Mutations in a nanobody designed against a TIGR03067 domain

The target was a TIGR03067 domain-containing protein from Verrucomicrobiota, of which the sequence used here may represent a single domain.

Target sequence: MSASPNGTGPIDGIWELVRAELDGEVAPELLALKTEMELSAGAYVVRFDGVVESRGTFTQDGGPEENTLILRGTEGPNAGQVIPCIYQYVGDRLRVCYGLDGVAPTGFVTPAGADQYLASYRRMTLQE

The site comprised a short helix bearing E29, L30, A32 and L33, strands contributing F48, V51, E53, I83, Y98 and Y117, and loops containing D49, P77, L100, D101 and D115. It thus mixed hydrophobic surface with several acidic side chains. The binder was a nanobody of 125 residues, and both chains are numbered sequentially, without an antibody numbering scheme.

Starting nanobody: EVQLVESGGGLVEAGGSLRLSCVASGLSSNVLVMAWFRQVPGQEREFVSHIRNRDGRTYYADSVKGRFTISRDNAKNAMYLQMNELKPDDTAVYYCAAFVYDPGGITRLVPKVFWGQGTQVTVSS

In silico complex, binder last:
Amino acid sequence: MSASPNGTGPIDGIWELVRAELDGEVAPELLALKTEMELSAGAYVVRFDGVVESRGTFTQDGGPEENTLILRGTEGPNAGQVIPCIYQYVGDRLRVCYGLDGVAPTGFVTPAGADQYLASYRRMTLQE
Amino acid sequence: EVQLVESGGGLVEAGGSLRLSCVASGLSSNVLVMAWFRQVPGQEREFVSHIRNRDGRTYYADSVKGRFTISRDNAKNAMYLQMNELKPDDTAVYYCAAFVYDPGGITRLVPKVFWGQGTQVTVSS
């Protein structure tokens, strides 16, 4: 268990989308966007094919050990939106289930008719 | 109310060329990407190419790189796929797709994907 300090947490990094699920089904067409999510010091950036499409902040309101995230969009298509999420981080893999209707998911599933999005990411290795 | 209409498919001999068109309606300022996919019956839909709406940056699947060129005419709200050096393996139904953020909906983190009805391309040997 990590007690990471404020501004840097174990999920900080650049994450490449490798699987997307909506309505109980895999949506492989979304991988054509080459989505990257960068998490850094309470800020998030989403890029498609290397170009920033949206930005915002994130918080872990119950602390990092409760596996919850709240995204608050500041720029791009999700500006002004509050998206509650749950996440699971193991090694270089991150899963995030997004409550797109503003209701936090209770599991890593996307039942048909629920406005939930399950994204699976792999940590990208950056050359310094 | 989003509509995508493909045209330009047909029968062509190997080595030949075709130009596909996709005319979009109901796509206002929220289009992220316009794309081409293709599908052979019994197989999953395969990515071919996309063009980003904001700056026109393009990307191609390895199987078509160098032979296919995607372009867009913003004044006509149209997208094109120039297909040269066609091979029998390019035979498929080609679909236009639009990746759109839903401006009136709650799904703003993940774009919705709208599909056309498809146009058949058949390449004979």
């Amino acid at each position: 268990m990590s007690a990471s300090p404020n501004g840097t947490g174990p999920i900080d990094g650049i994450w490449e989308l490798v699987r997307a699920e909506l309505d109980g089904e895999v949506a492989p067409e979304l991988l054509a966007l080459k989505t990257e999510m960068e998490l850094s010091a309470g800020a998030y950036v989403v890029r498609f094919d290397g170009v920033v499409e949206s930005r915002g902040t994130f918080t872990q309101d119950g602390g990092p050990e409760e596996n919850t995230l709240i995204l608050r969009g500041t720029e791009g298509p999700n500006a002004g939106q509050v998206i509650p999420c749950i996440y699971q981080y193991v090694g270089d893999r991150l899963r995030v289930c997004y409550g797109l209707d503003g209701v936090a998911p209770t599991g890593f599933v996307t039942p048909a008719g629920a406005d939930q999005y399950l994204a699976s990411y792999r940590r990208m290795t950056l050359q310094e | 109310e989003v509509q995508l209409v493909e045209s330009g498919g047909g029968l062509v001999e190997a080595g030949g060329s075709l130009r596909l068109s996709c005319v979009a309606s109901g796509l206002s300022s929220n289009v992220l990407v316009m794309a081409w996919f293709r599908q052979v019956p019994g197989q999953e839909r395969e990515f071919v190419s996309h063009i980003r709406n904001r700056d026109g940056r393009t990307y191609y699947a390895d199987s078509v790189k160098g032979r296919f060129t995607i372009s867009r005419d913003n004044a006509k709200n149209a997208m094109y796929l120039q297909m040269n050096e066609l091979k029998p393996d390019d035979t498929a139904v080609y679909y236009c797709a639009a990746f759109v953020y839903d401006p009136g909906g709650i799904t703003r983190l993940v774009p919705k994907v709208f599909w056309g009805q498809g146009t058949q391309v058949t390449v004979s040997s």

Initially, the nanobody's CDR1 and framework lay against the helix, CDR2 met the stretch from F48 to E53, and CDR3 reached from the helix across to the L100 loop. All structures and outcomes described here were computed, and none was confirmed by experiment. Each round was compared with the reference, meaning the best design up to that point.

The first round combined Y101→V, L109→M and V113→F in CDR3, and the modelled interaction became much weaker. In the starting design, these residues had rested respectively on the target's F48 and P77, on I83 and Y98, and on E29. The variant could not be placed reliably on the target, so the damage could not be traced to any one mutation. The starting design remained the reference.

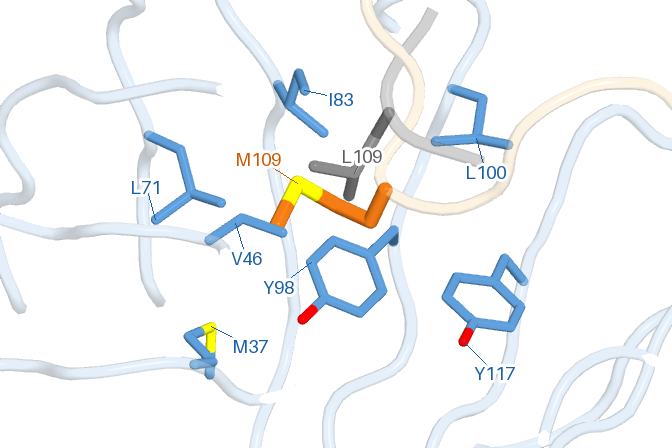
L109→M near target I83, Y98, L100 and Y117, with the old side chain in gray, the new one in orange and target residues in blue. In every panel, a dashed line is a polar contact in that particular model; the text follows the consensus of the predictions, so the two can differ.

In round two, Y59→D in CDR2 left the modelled interaction essentially unchanged. The tyrosine had leaned on the target's K34, and the aspartate formed a salt bridge with that lysine, while the nanobody's H50 gained a hydrogen bond to target D49. However, the new carboxylate also lay close to D49, and repulsion between them may have cancelled the gains. The mutation was not retained.

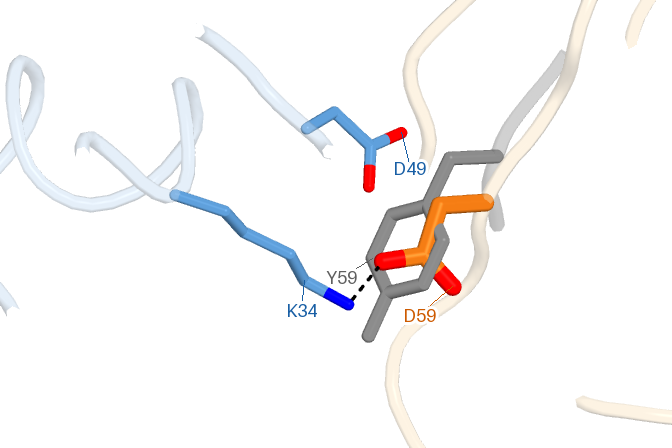
Y59→D with target K34 and D49.

Round three introduced T107→V in CDR3, which strengthened the modelled interaction. Threonine had touched the target's L100, whereas valine touched both L100 and I83. The two side chains are similar in shape, so exchanging a hydroxyl for a methyl group probably suited these hydrophobic neighbours. The improvement came even though the nanobody's R57 lost its salt bridge and hydrogen bond to target D49, and its Y101 lost contact with F48. This variant became the reference.

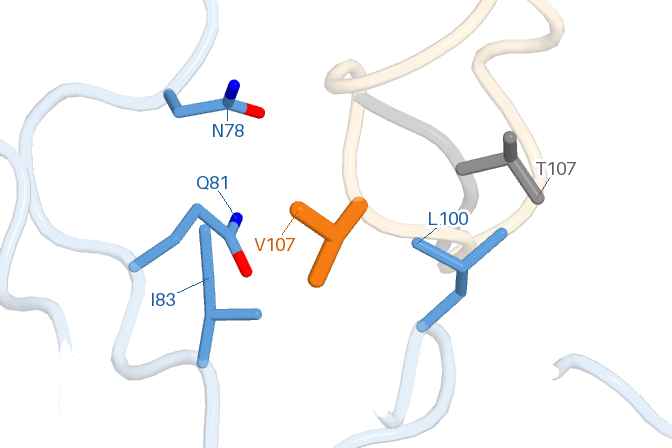
T107→V among target N78, Q81, I83 and L100.

With F99→L in round four, the modelled interaction weakened sharply. The phenylalanine, in CDR3, had spanned E29, L30 and L33 on the target helix, and the leucine variant had no dependable binding arrangement. Hydrophobicity alone was apparently insufficient where a broad, flat ring had been, and F99 was kept.

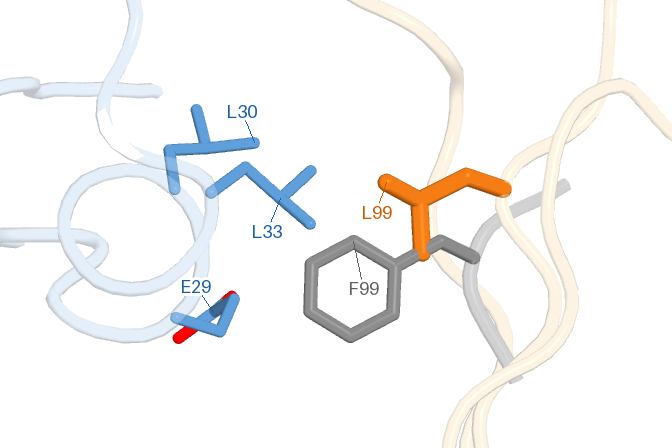
F99→L beside target E29, L30 and L33.

The fifth round, I106→P in CDR3, gave a weaker modelled interaction. Isoleucine had lain against the target's L100 in the reference, whereas proline lay against D101 and D115, and the neighbouring V107 picked up target Q81. Trading a hydrophobic partner for two acidic ones may have been unfavourable in this version of the loop. The reference stood.

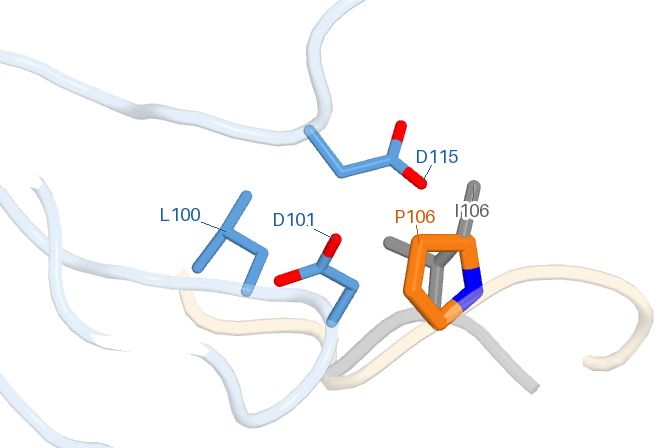
I106→P with target L100, D101 and D115.

Round six paired R52→K in CDR2 with F99→P, and the modelled interaction was far weaker. The arginine had formed a salt bridge with target E53, and the phenylalanine had covered the helix. No trustworthy complex emerged. Lysine preserves the charge, and removing the ring had already been costly by itself, so F99→P was the likelier cause, although the two effects were not separated. Both mutations were discarded.

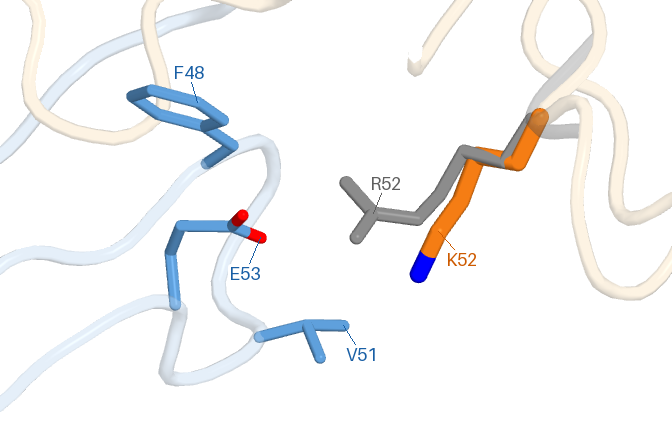
R52→K near target F48, V51 and E53, with the variant laid onto the earlier design's pose.

A much weaker modelled interaction followed F99→V in round seven. Valine is smaller still than leucine and presumably could not cover the target's E29, L30 and L33 as the ring had. The variant's position on the target was again uncertain, and it was dropped.

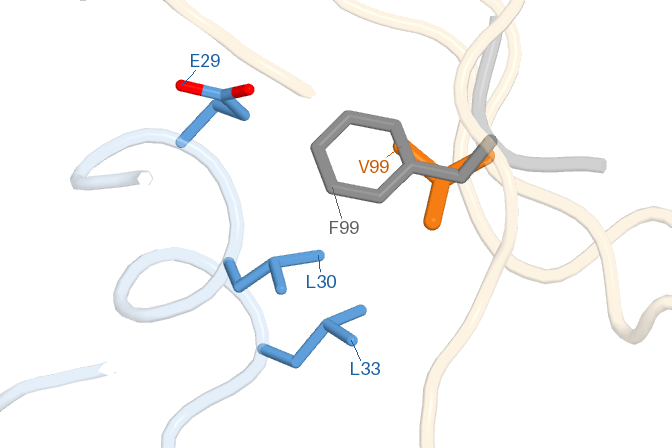
F99→V beside target E29, L30 and L33.

Round eight brought together P103→E, R108→K and L109→I in CDR3, and the modelled interaction grew stronger. Position 103 made no persistent target contact before or after. Lysine 108, like the arginine, rested on the target's P77 and hydrogen-bonded through its own backbone to N78. Isoleucine 109 kept the leucine's contacts with target I83, Y98 and L100 and added Y117. A better fit of the branched side chain in this hydrophobic patch was plausible, but no mutation was tested alone. All three entered the reference.

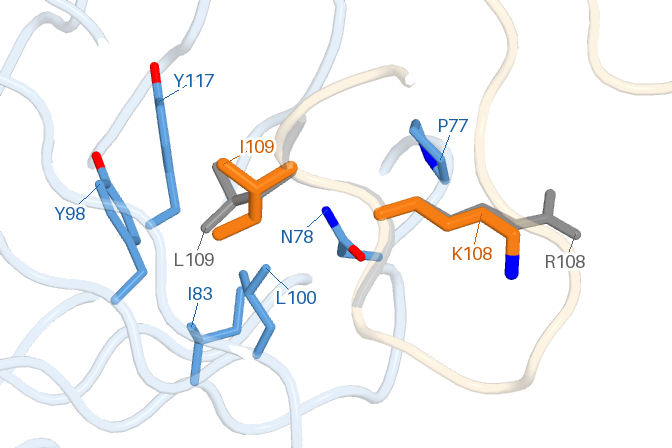
L109→I and R108→K with target P77, N78, I83, Y98, L100 and Y117.

In round nine, I106→P was applied to this new reference and weakened the modelled interaction. The isoleucine only grazed the target's L100, and proline made similarly marginal contact with N78, Q81 and L100. These contacts did little to explain the loss, which may instead have reflected proline's restriction of the backbone. Isoleucine was retained.

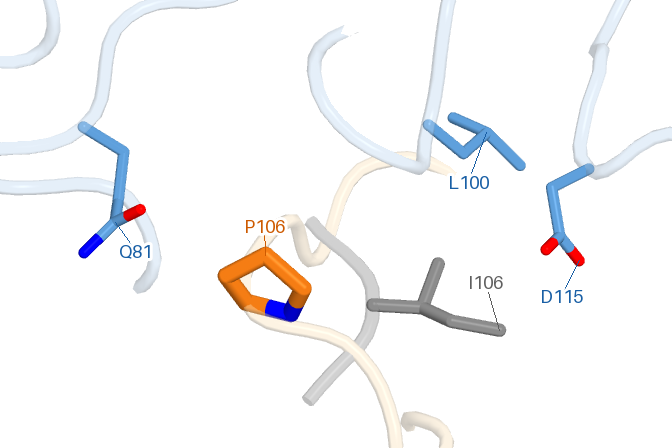
I106→P near target Q81, L100 and D115.

The modelled interaction also weakened with V113→T, the CDR3 mutation of round ten. Both side chains sat against the target's E29. Elsewhere, the nanobody's H50 gained contacts with target A32 and D49, and its Y59 with K34, while its I109 lost I83. The local contacts offered no clear explanation, although a hydroxyl may have been less suitable than a methyl group against the helix. The reference was unchanged.

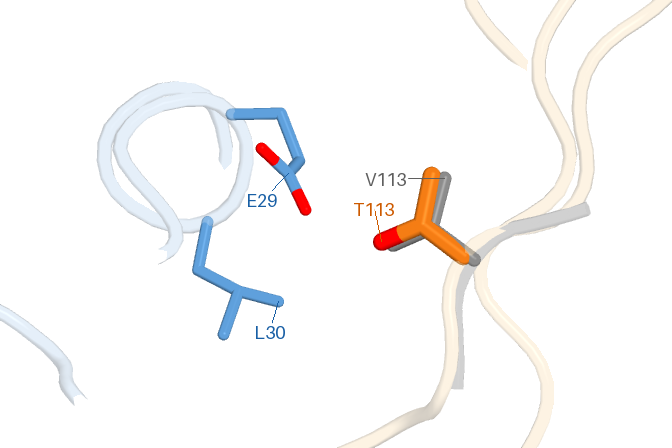
V113→T beside target E29 and L30.

Round eleven combined F99→I with I109→Q and produced a much weaker modelled interaction. Of the ring's three partners on the target helix, isoleucine 99 retained only L33. Glutamine 109 made a hydrogen bond to target N78 in place of packing against I83, Y98, L100 and Y117. The salt bridge from the nanobody's R52 to E53 also disappeared, among other shifts. Either mutation could have contributed, since each gave up nonpolar contact, and neither was kept.

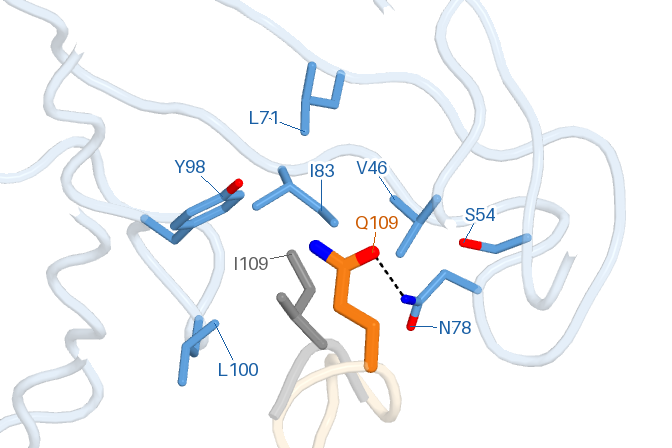
I109→Q among target N78, I83, Y98 and L100.

In round twelve, G105→L in CDR3 made the modelled interaction stronger. Glycine, which lacks a side chain, had made no lasting contact, whereas leucine reached the target's L100 and D115. The nanobody's I106 also gained a hydrogen bond between its backbone and that of L100, and V110 came against the same residue, although I109 lost I83 and L100. The added side chain probably buried more surface and helped seat CDR3 along the target loop. It was carried forward.

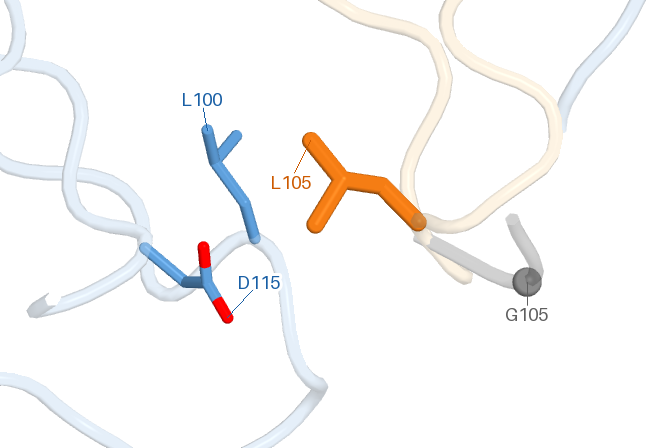
G105→L with target L100 and D115.

Round thirteen repeated F99→L on the updated reference, and the modelled interaction was greatly weakened. Leucine kept the target's L33 but lost E29 and L30. The nanobody's F37, F47 and H50 also lost their respective packing against E29, A32 and L33, suggesting that the ring supported the fit of its neighbours along the helix. Phenylalanine stayed.

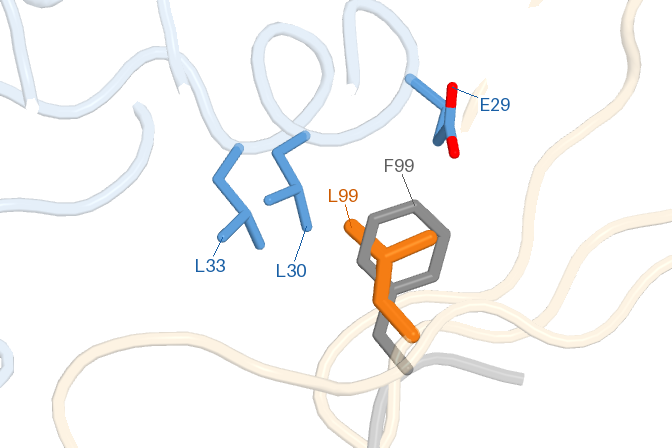
F99→L beside target E29, L30 and L33.

Round fourteen joined R54→I in CDR2 with K108→R and I109→P, and the modelled interaction came out weaker. Arginine 54 had made a salt bridge to target E53 and a hydrogen bond to the backbone of V52, neither of which an isoleucine side chain can form. Arginine 108 kept the backbone bond to N78 but rested on that residue instead of P77. Proline 109 retained Y98 and exchanged Y117 for L100, while the nanobody's L105, I106 and V110 all lost their interactions with L100. Both the lost charge pair and the rearranged loop were plausible causes, and the set was rejected.

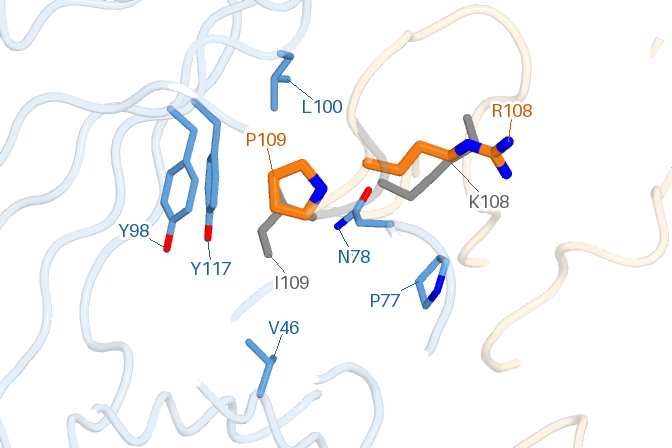
I109→P and K108→R with target P77, N78, Y98, L100 and Y117.

In round fifteen, L32→I in CDR1 together with I106→P strengthened the modelled interaction. Isoleucine 32 kept the leucine's contact with target F48 but not with L33. Proline 106 remained against target D101, without the isoleucine's backbone hydrogen bond to L100, while the nanobody's L105 gained D101 and its V107 gained Q81. Proline alone had twice been unfavourable, but on both occasions it had followed a glycine. It may have fitted better beside L105, or L32→I may have supplied the benefit, and the round could not distinguish these possibilities. Both mutations were retained.

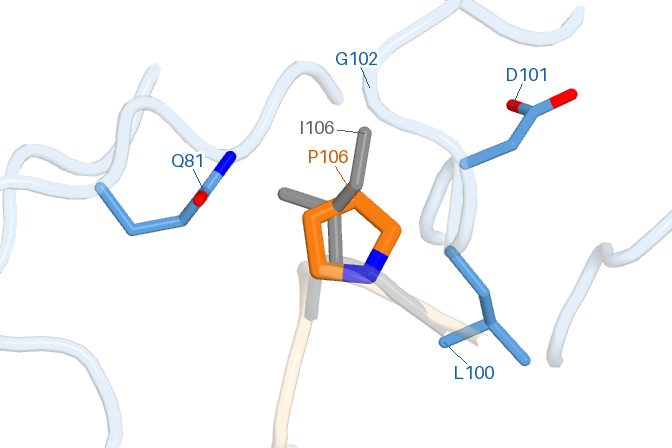
I106→P near target Q81, L100, D101 and G102.

This last variant was the best overall. It carried L32→I, P103→E, G105→L, I106→P, T107→V, R108→K and L109→I, had a confidently predicted interface, and showed a much stronger modelled interaction than the starting design.

Final nanobody: EVQLVESGGGLVEAGGSLRLSCVASGLSSNVIVMAWFRQVPGQEREFVSHIRNRDGRTYYADSVKGRFTISRDNAKNAMYLQMNELKPDDTAVYYCAAFVYDEGLPVKIVPKVFWGQGTQVTVSS

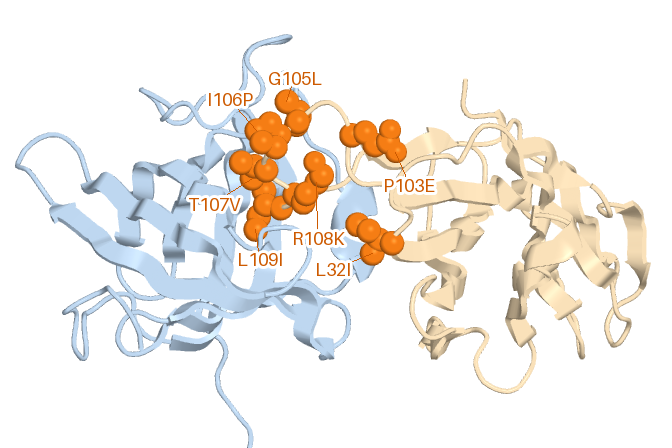
The whole final complex, with the target in pale blue, the nanobody in pale orange and side chains that differ from the start as orange spheres.

Taken together, the predictions favoured a binder that covered two largely hydrophobic areas. At the target helix, they favoured phenylalanine at nanobody position 99, against E29, L30 and L33, and valine over threonine at 113. Around the target's I83, Y98, L100 and Y117, they favoured nonpolar side chains, with the clearest support for leucine at 105 and valine at 107. Isoleucine at 109 belonged to this group, although its contribution was never isolated. At the acidic edge, the best design kept arginine 54 paired with target E53, whereas an aspartate at 59, near target D49, brought no advantage. The predictions argued most strongly against replacing the ring at 99 with an aliphatic residue. They also gave reason for caution with glutamine or proline at 109, and with proline at 106 unless L105 and I32 accompanied it.